# Reshaping a nanobody against a Cytophagales lipocalin-like protein

Our target is a lipocalin-like domain-containing protein from Cytophagales: MTRLLFLLFGLALSAAQCEADVDPELSKLDGKWIMYKIGVGYPPPNGPTELVPTEKETLEIDAKERTLIRKVNGVVTESTKIEIGDHPKSSPNPRLALVFLESKTYSFLRIDETKGEISLYQKCPLEAELADGGTFYYKKQ

Our starting nanobody, numbered sequentially, is: QVQLVESGGGLVQAGGSLRLSCAASGFTGKIYATYWYRQAPGKEREWVAAIIHLGGRTEYADSVKGRFTISRDNAKNTVYLQMNSLKPEDTAVYYCYVISTNFYWGQGTQVTVSA

Folding the sequences together gives this model.
């Protein structure tokens, strides 16, 4: 009765439509972020290991809608649904990841609430891990 | 599809010169920096030079300072490594490493410097 009636009334159980609660880790990402640093993935021991971005890149994250919009110099370059959670191929210690549903990729994520900063590891296909991947660093706007 | 193509490697006598090219195509975002690395047989990859694309700042490993010059041609979306006064210890596979919205390695080009 219940599930068939929901289908008939357009209340079919799509996981996205039935979710009421905002994920606590995702809520920490809510808002606008600007990239301020790039960590080189294969850093030279005696050369530049970090770069300052020369283009304005921003992330606009809506934790309730589970969406991310990336802009470069004000132009949308990515618009995607997102999920957050521990990546199943983490080492023995789970690592928090942000999943980008449109591209079917993930980035390992670090959150520093005290500094209002986050970092995203270079995007990786869901079933893989990248060696020599770099890190993009963002601060809260 | 992103492509990085290195070229310009080859065999050269000590004291000679070569110019390597790293031609980039298919990038959807701006390239922030291009690095050159090299790897000799049985050794770890080592950094050689870097160019930060906006502003054109360059950096070099001590072993190549004064002999190598990294440069960029915006019109061709190509980064060059001019290698002068080559020594046998410069023999290696040279790789470009490009930093954009993602990080990309080229396939490498062989440089062989004979005594």
């Amino acid at each position: 009765m219940t599930r068939l009636l929901f289908l008939l009334f357009g209340l079919a159980l799509s996981a996205a439509q039935c979710e009421a609660d905002v994920d606590p880790e995702l809520s920490k990402l809510d808002g606008k972020w600007i990239m301020y640093k790039i960590g080189v993935g294969y850093p030279p021991p005696n050369g530049p290991t970090e770069l300052v971005p020369t283009e304005k890149e921003t992330l606009e994250i809506d934790a309730k809608e589970r969406t991310l919009i990336r802009k470069v110099n004000g132009v949308v370059t990515e618009s995607t649904k997102i999920e957050i959670g521990d990546h199943p191929k983490s080492s023995p210690n789970p690592r928090l990841a942000l999943v980008f549903l449109e591209s079917k990729t993930y980035s390992f994520l670090r959150i520093d609430e005290t500094k209002g900063e986050i970092s995203l590891y270079q995007k990786c296909p869901l079933e893989a891990e990248l060696a020599d991947g770099g890190t993009f660093y963002y601060k809260k706007q | 599809q992103v492509q990085l193509v290195e070229s310009g490697g080859g065999l050269v006598q000590a004291g000679g010169s070569l110019r390597l090219s790293c031609a980039a195509s298919g990038f959807t975002g701006k390239i922030y920096a291009t690095y050159w690395y090299r790897q000799a047989p049985g050794k770890e990859r080592e950094w050689v030079a870097a160019i930060i694309h906006l502003g054109g700042r360059t950096e070099y490993a001590d072993s190549v300072k004064g002999r190598f010059t990294i440069s960029r041609d915006n019109a061709k979306n190509t980064v060059y490594l001019q290698m002068n006064s080559l020594k046998p210890e410069d023999t290696a596979v040279y790789y470009c490493y490009v930093i954009s919205t993602n990080f990309y390695w080229g396939q490498g080009t062989q440089v062989t410097v004979s005594a």

Every structure and binding effect we discuss is computed rather than measured.

## A33→L

We begin with A33→L in the binder's CDR1, where alanine rests against target L51. With this replacement, predicted binding comes out weaker than for the starting design. The mutant has no reliable pose, though leucine may simply be too bulky here.

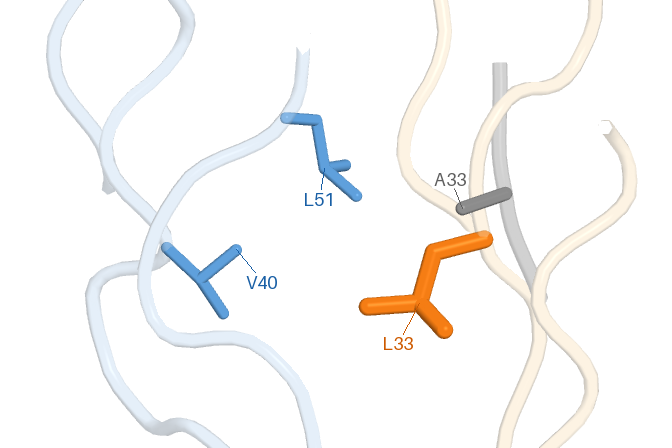
A33→L beside target V40 and L51, with the old side chain gray, the new one orange and target residues blue. Only one of the repeated predictions is pictured each time, with dashes for its possible hydrogen bonds; the description keeps to bonds found in a majority of the models.

## Y35→R/L54→V

Binder Y35, in CDR1, touches target V40, P44 and P48 and hydrogen-bonds to the P48 backbone, while L54 in CDR2 touches target T54. Adding Y35→R/L54→V should make binding weaker. No convincing pose emerges. Arginine may suit that nonpolar patch poorly, but we cannot separate the replacements.

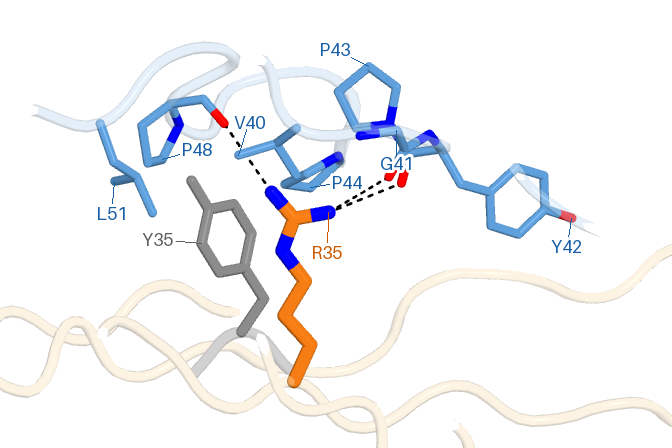
Y35→R near target V40, P44, P48 and L51.

## Y35→L

Now Y35→L alone trades that same tyrosine for an aliphatic side chain. The model says this greatly weakens the interface, and the pose is uncertain. Hydrophobicity alone apparently cannot stand in for the ring and its hydrogen bond.

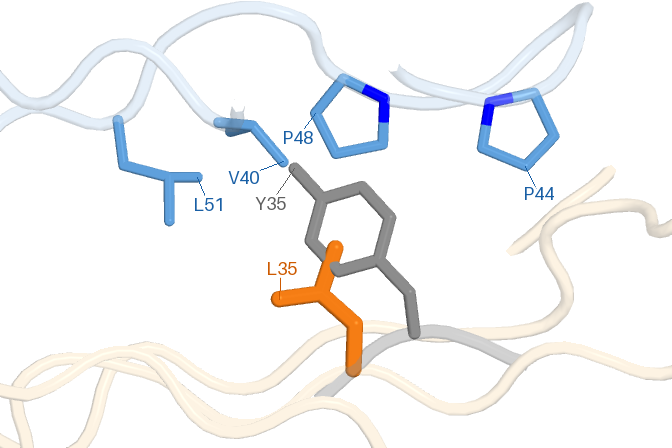
Y35→L among target V40, P44, P48 and L51.

## Y35→G

Y35→G removes the side chain facing target V40, P44 and P48 altogether. Where this replacement is made, predicted affinity falls steeply. Again we have no dependable pose; lost packing or a more flexible backbone could be responsible.

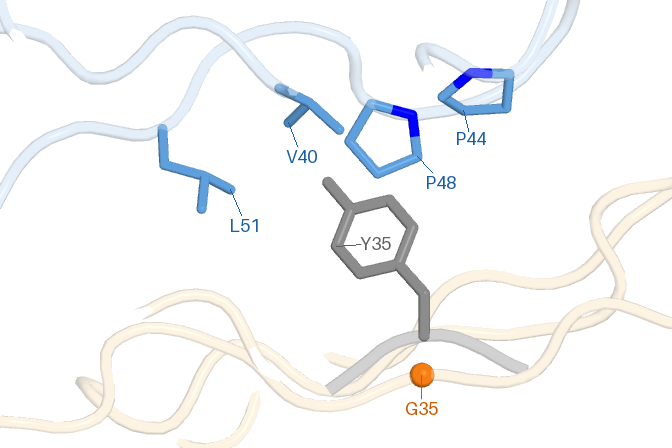
Y35→G laid onto the earlier design's pose, near target V40, P44 and P48.

## Y32→F

Y32→F takes the hydroxyl off a CDR1 ring lying against target I38 and P53. Predicted binding comes out about equal to that of the starting design, which remains the current lead. Phenylalanine keeps both contacts, although binder Y97 stops packing against target Y42. The hydroxyl seems to contribute little.

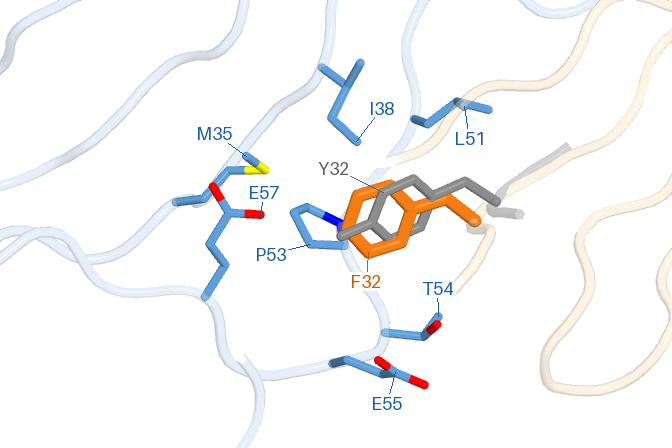
Y32→F near target I38, P53 and T54.

## Y32→D

Y32→D exchanges that ring, beside target I38 and P53, for a short acidic side chain. This should make binding tighter, and the mutant becomes the current lead.

Aspartate still touches target I38 and now hydrogen-bonds to both the backbone and side chain of target T54. Binder K30 and R45 gain backbone hydrogen bonds to target E55 and Y42, respectively, while binder L54 loses target T54 and Y97 loses Y42. Pairing with the polar groups of T54 probably outweighs the lost packing.

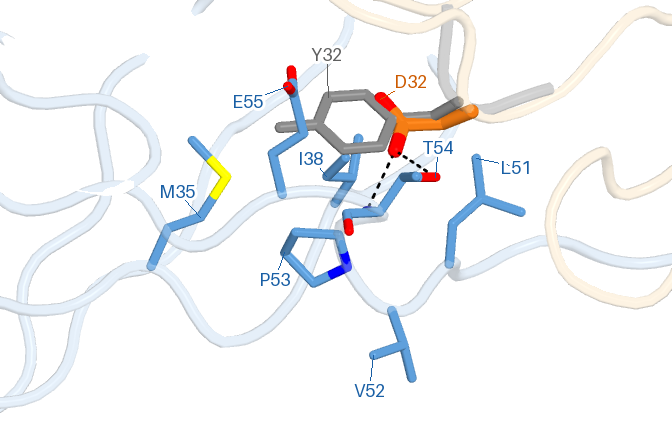
Y32→D near target I38, P53, T54 and E55.

## T101→I

T101→I alters a CDR3 residue that only grazes target F136. The model says it severely weakens the interface relative to the current lead. Isoleucine is just as marginal a neighbor of F136, so the contacts do not explain the drop.

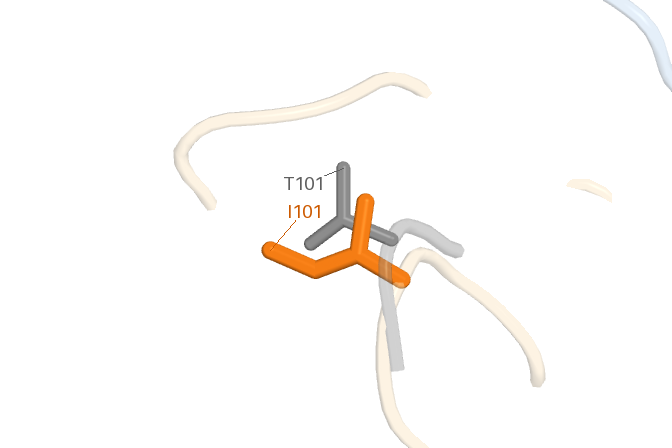
T101→I, with no target residue close enough to draw.

## G29→R

G29→R puts a long, positive side chain in CDR1, where glycine just brushes target E55. Here predicted affinity climbs, and we carry the replacement forward alongside D32.

Arginine lies against target E55 and V72 and forms a salt bridge with E57. The backbone of binder I31 also gains a hydrogen bond to target T54. The likely advantage is reach combined with a charge that complements this acidic patch.

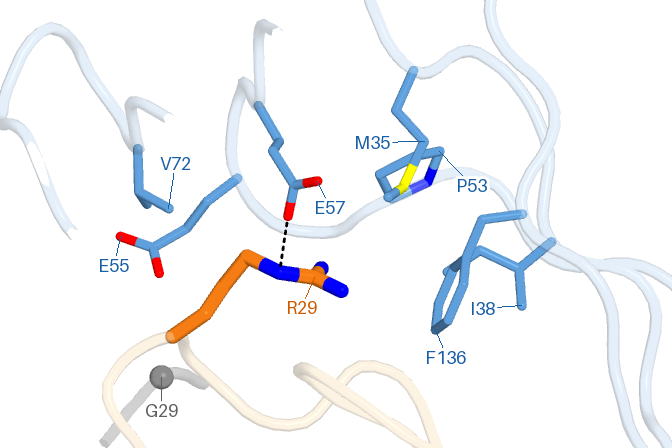
G29→R near target E55, E57 and V72.

## A33→V/F103→S

Binder A33 touches target L51, and F103 in CDR3 sits against target I38, Q122, G134 and F136. With A33→V/F103→S, predicted binding comes out far weaker than for the current lead.

Valine keeps L51. Serine hydrogen-bonds to target Q122 and the G134 backbone but gives up the ring's packing. Binder Y97 gains a hydrogen bond to the target D132 backbone, while binder W47 and I99 lose target P48 and L51, respectively. Lost nonpolar contact is a plausible cause, but either replacement could be responsible.

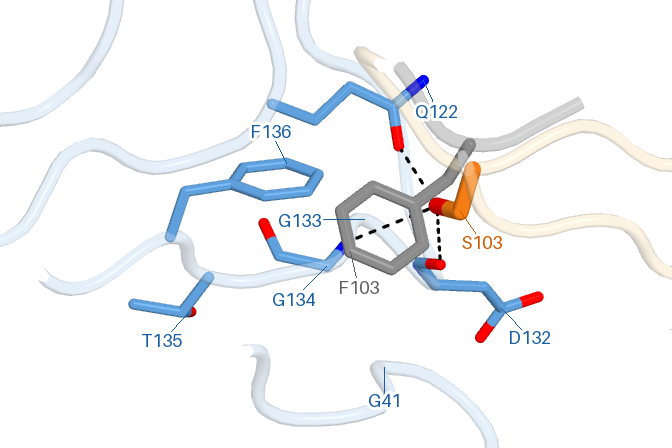
F103→S near target Q122, G134 and F136.

## F103→W

F103→W enlarges the ring that meets target I38, Q122, G134 and F136. Adding it should make binding much weaker. Tryptophan keeps those neighbors and adds target T135, and binder Y97 bonds to the target D132 backbone, but binder I99 loses target I38. Perhaps the larger ring disturbs the fit of CDR3.

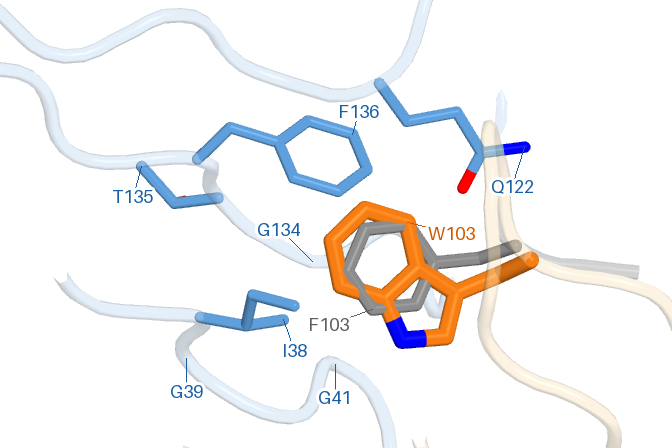
F103→W near target I38, Q122, T135 and F136.

## K30→S/D32→G

K30→S/D32→G shortens two CDR1 residues. K30 touches target T54 and E55, with a backbone hydrogen bond to E55; D32 touches target I38 and bonds to T54. The model says the pair badly weakens the interface. No trustworthy pose remains, possibly because CDR1 loses its hold on this stretch, though neither replacement is isolated.

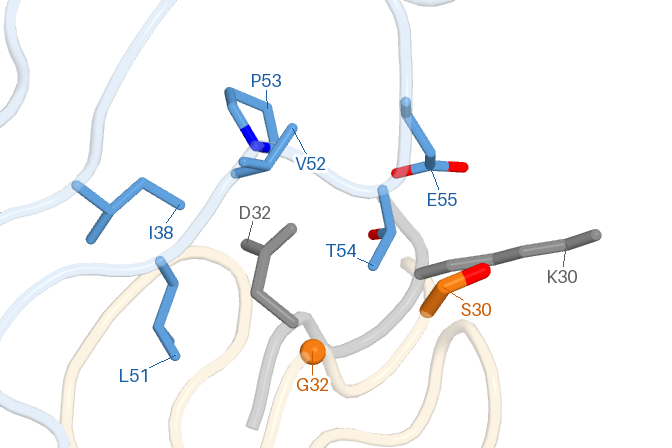
K30→S/D32→G near target I38, T54 and E55.

## H53→Y/T101→D

Binder H53, in CDR2, has no consistent target contact, and T101 only skims target F136. Where H53→Y/T101→D is made, predicted affinity climbs, so both replacements enter the current lead.

Tyrosine just reaches target T54, aspartate remains at the fringe of F136, and binder L54 picks up target V52. These modest changes hardly explain the gain, and we cannot credit either replacement alone.

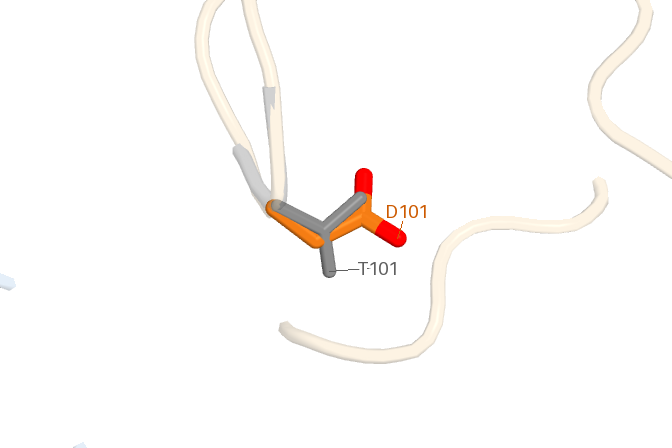
T101→D, with no target residue near enough to show.

## S100→H

S100→H changes another CDR3 residue in glancing contact with target F136. Predicted binding comes out weaker than for the current lead. Histidine gets no better purchase. Binder T28 and R29 lose target T77 and M35, respectively, and a hydrogen bond to target Y42 passes from binder R45 to Y97. The effect may be an indirect shift in pose.

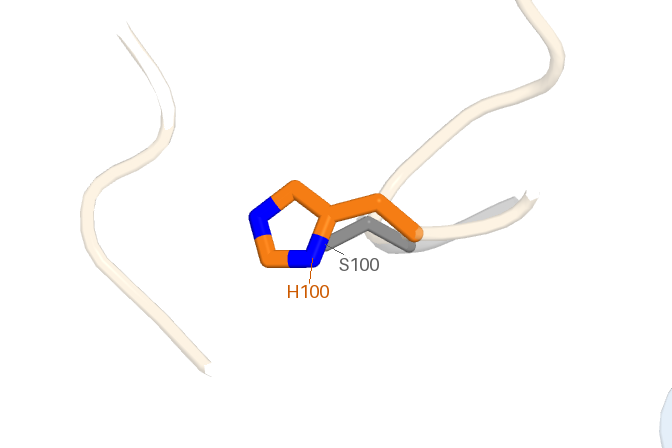
S100→H, with no target residue within drawing range.

## D32→I

D32→I puts a hydrophobic side chain where aspartate touches target I38 and bonds to T54. This should make binding weaker.

Isoleucine rests against target L51 and T54, but its side chain cannot hydrogen-bond. Binder T28, R29 and K30 each lose a contact. Gains elsewhere, including a salt bridge from binder R29 to target E55, apparently fail to compensate, which supports a role for aspartate's hydrogen bonds.

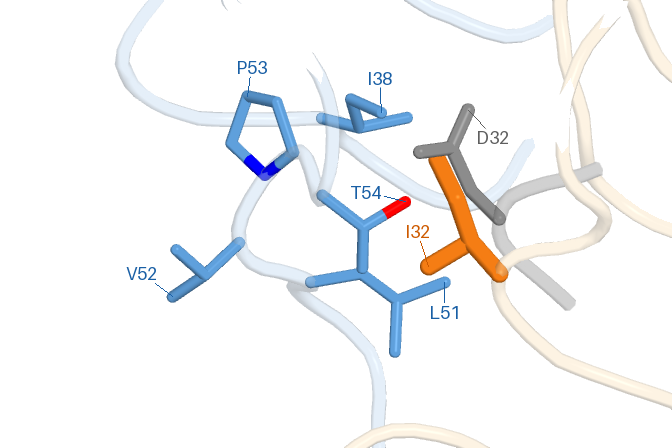
D32→I near target I38, L51 and T54.

## D32→F/Y35→N

D32→F/Y35→N replaces both the binder's aspartate at target T54 and its tyrosine at target V40, P44 and P48. The model says this sharply weakens the interface, and it settles on no clear pose. Disturbing two anchors together may be too much, though we cannot apportion the loss.

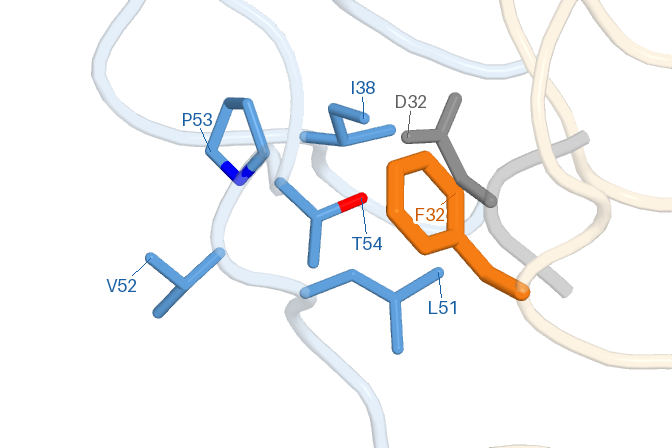
D32→F near target I38, P53 and T54.

## Y35→P

Y35→P puts proline in place of the tyrosine that touches target V40, P44 and P48. Predicted affinity is roughly preserved, and the current lead stays.

Proline makes no lasting target contact, and binder E59 loses target P48. Binder Y97, however, moves its hydrogen bond from the target G41 backbone to that of V40, and packs against V40 too. That rearrangement may compensate. So tyrosine is dispensable in this mutant, although the leucine and glycine mutants were made before the current lead's four replacements and are not directly comparable.

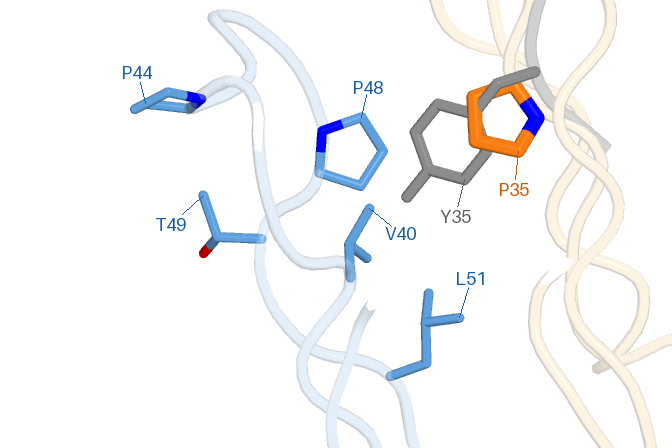
Y35→P near target V40, P44 and P48.

## What this target wants

Our best design carries G29→R/Y32→D/H53→Y/T101→D, with a confidently modelled interface and far better predicted binding than the start.

Its sequence is: QVQLVESGGGLVQAGGSLRLSCAASGFTRKIDATYWYRQAPGKEREWVAAIIYLGGRTEYADSVKGRFTISRDNAKNTVYLQMNSLKPEDTAVYYCYVISDNFYWGQGTQVTVSA

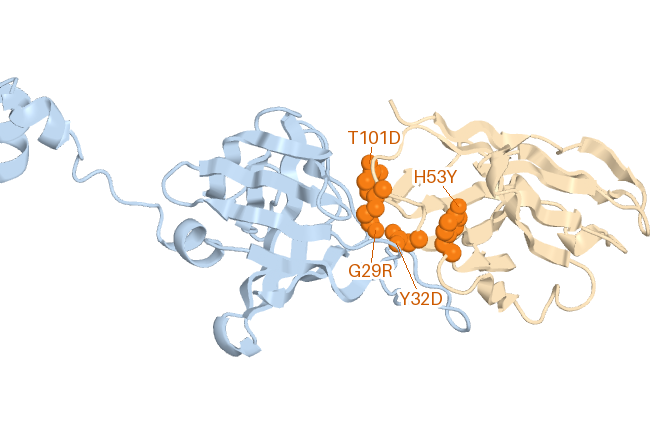
The final complex, with the target pale blue, the binder pale orange and side chains that differ from the start as orange spheres.

The predictions favor a polar CDR1: a long, positive side chain at binder position 29 for target E55 and E57, and a short hydrogen-bond acceptor at 32 for target T54. Binder K30 and I31 add backbone hydrogen bonds alongside.

Elsewhere they favor well-fitted nonpolar contact, with small A33 against target L51 and F103 against target I38 and F136. Tyrosine at binder position 35 suits the proline-rich target loop, though proline does about as well in the best design. Framework Y37, R45, W47 and W105 also hold that loop around target Y42 to P48, but they remain untested. Binder Y53 and D101 are supported only as a pair.

Finally, the predictions argue against extra bulk at binder positions 33, 100 and 103, isoleucine at 32 or 101, and leucine or glycine at 35.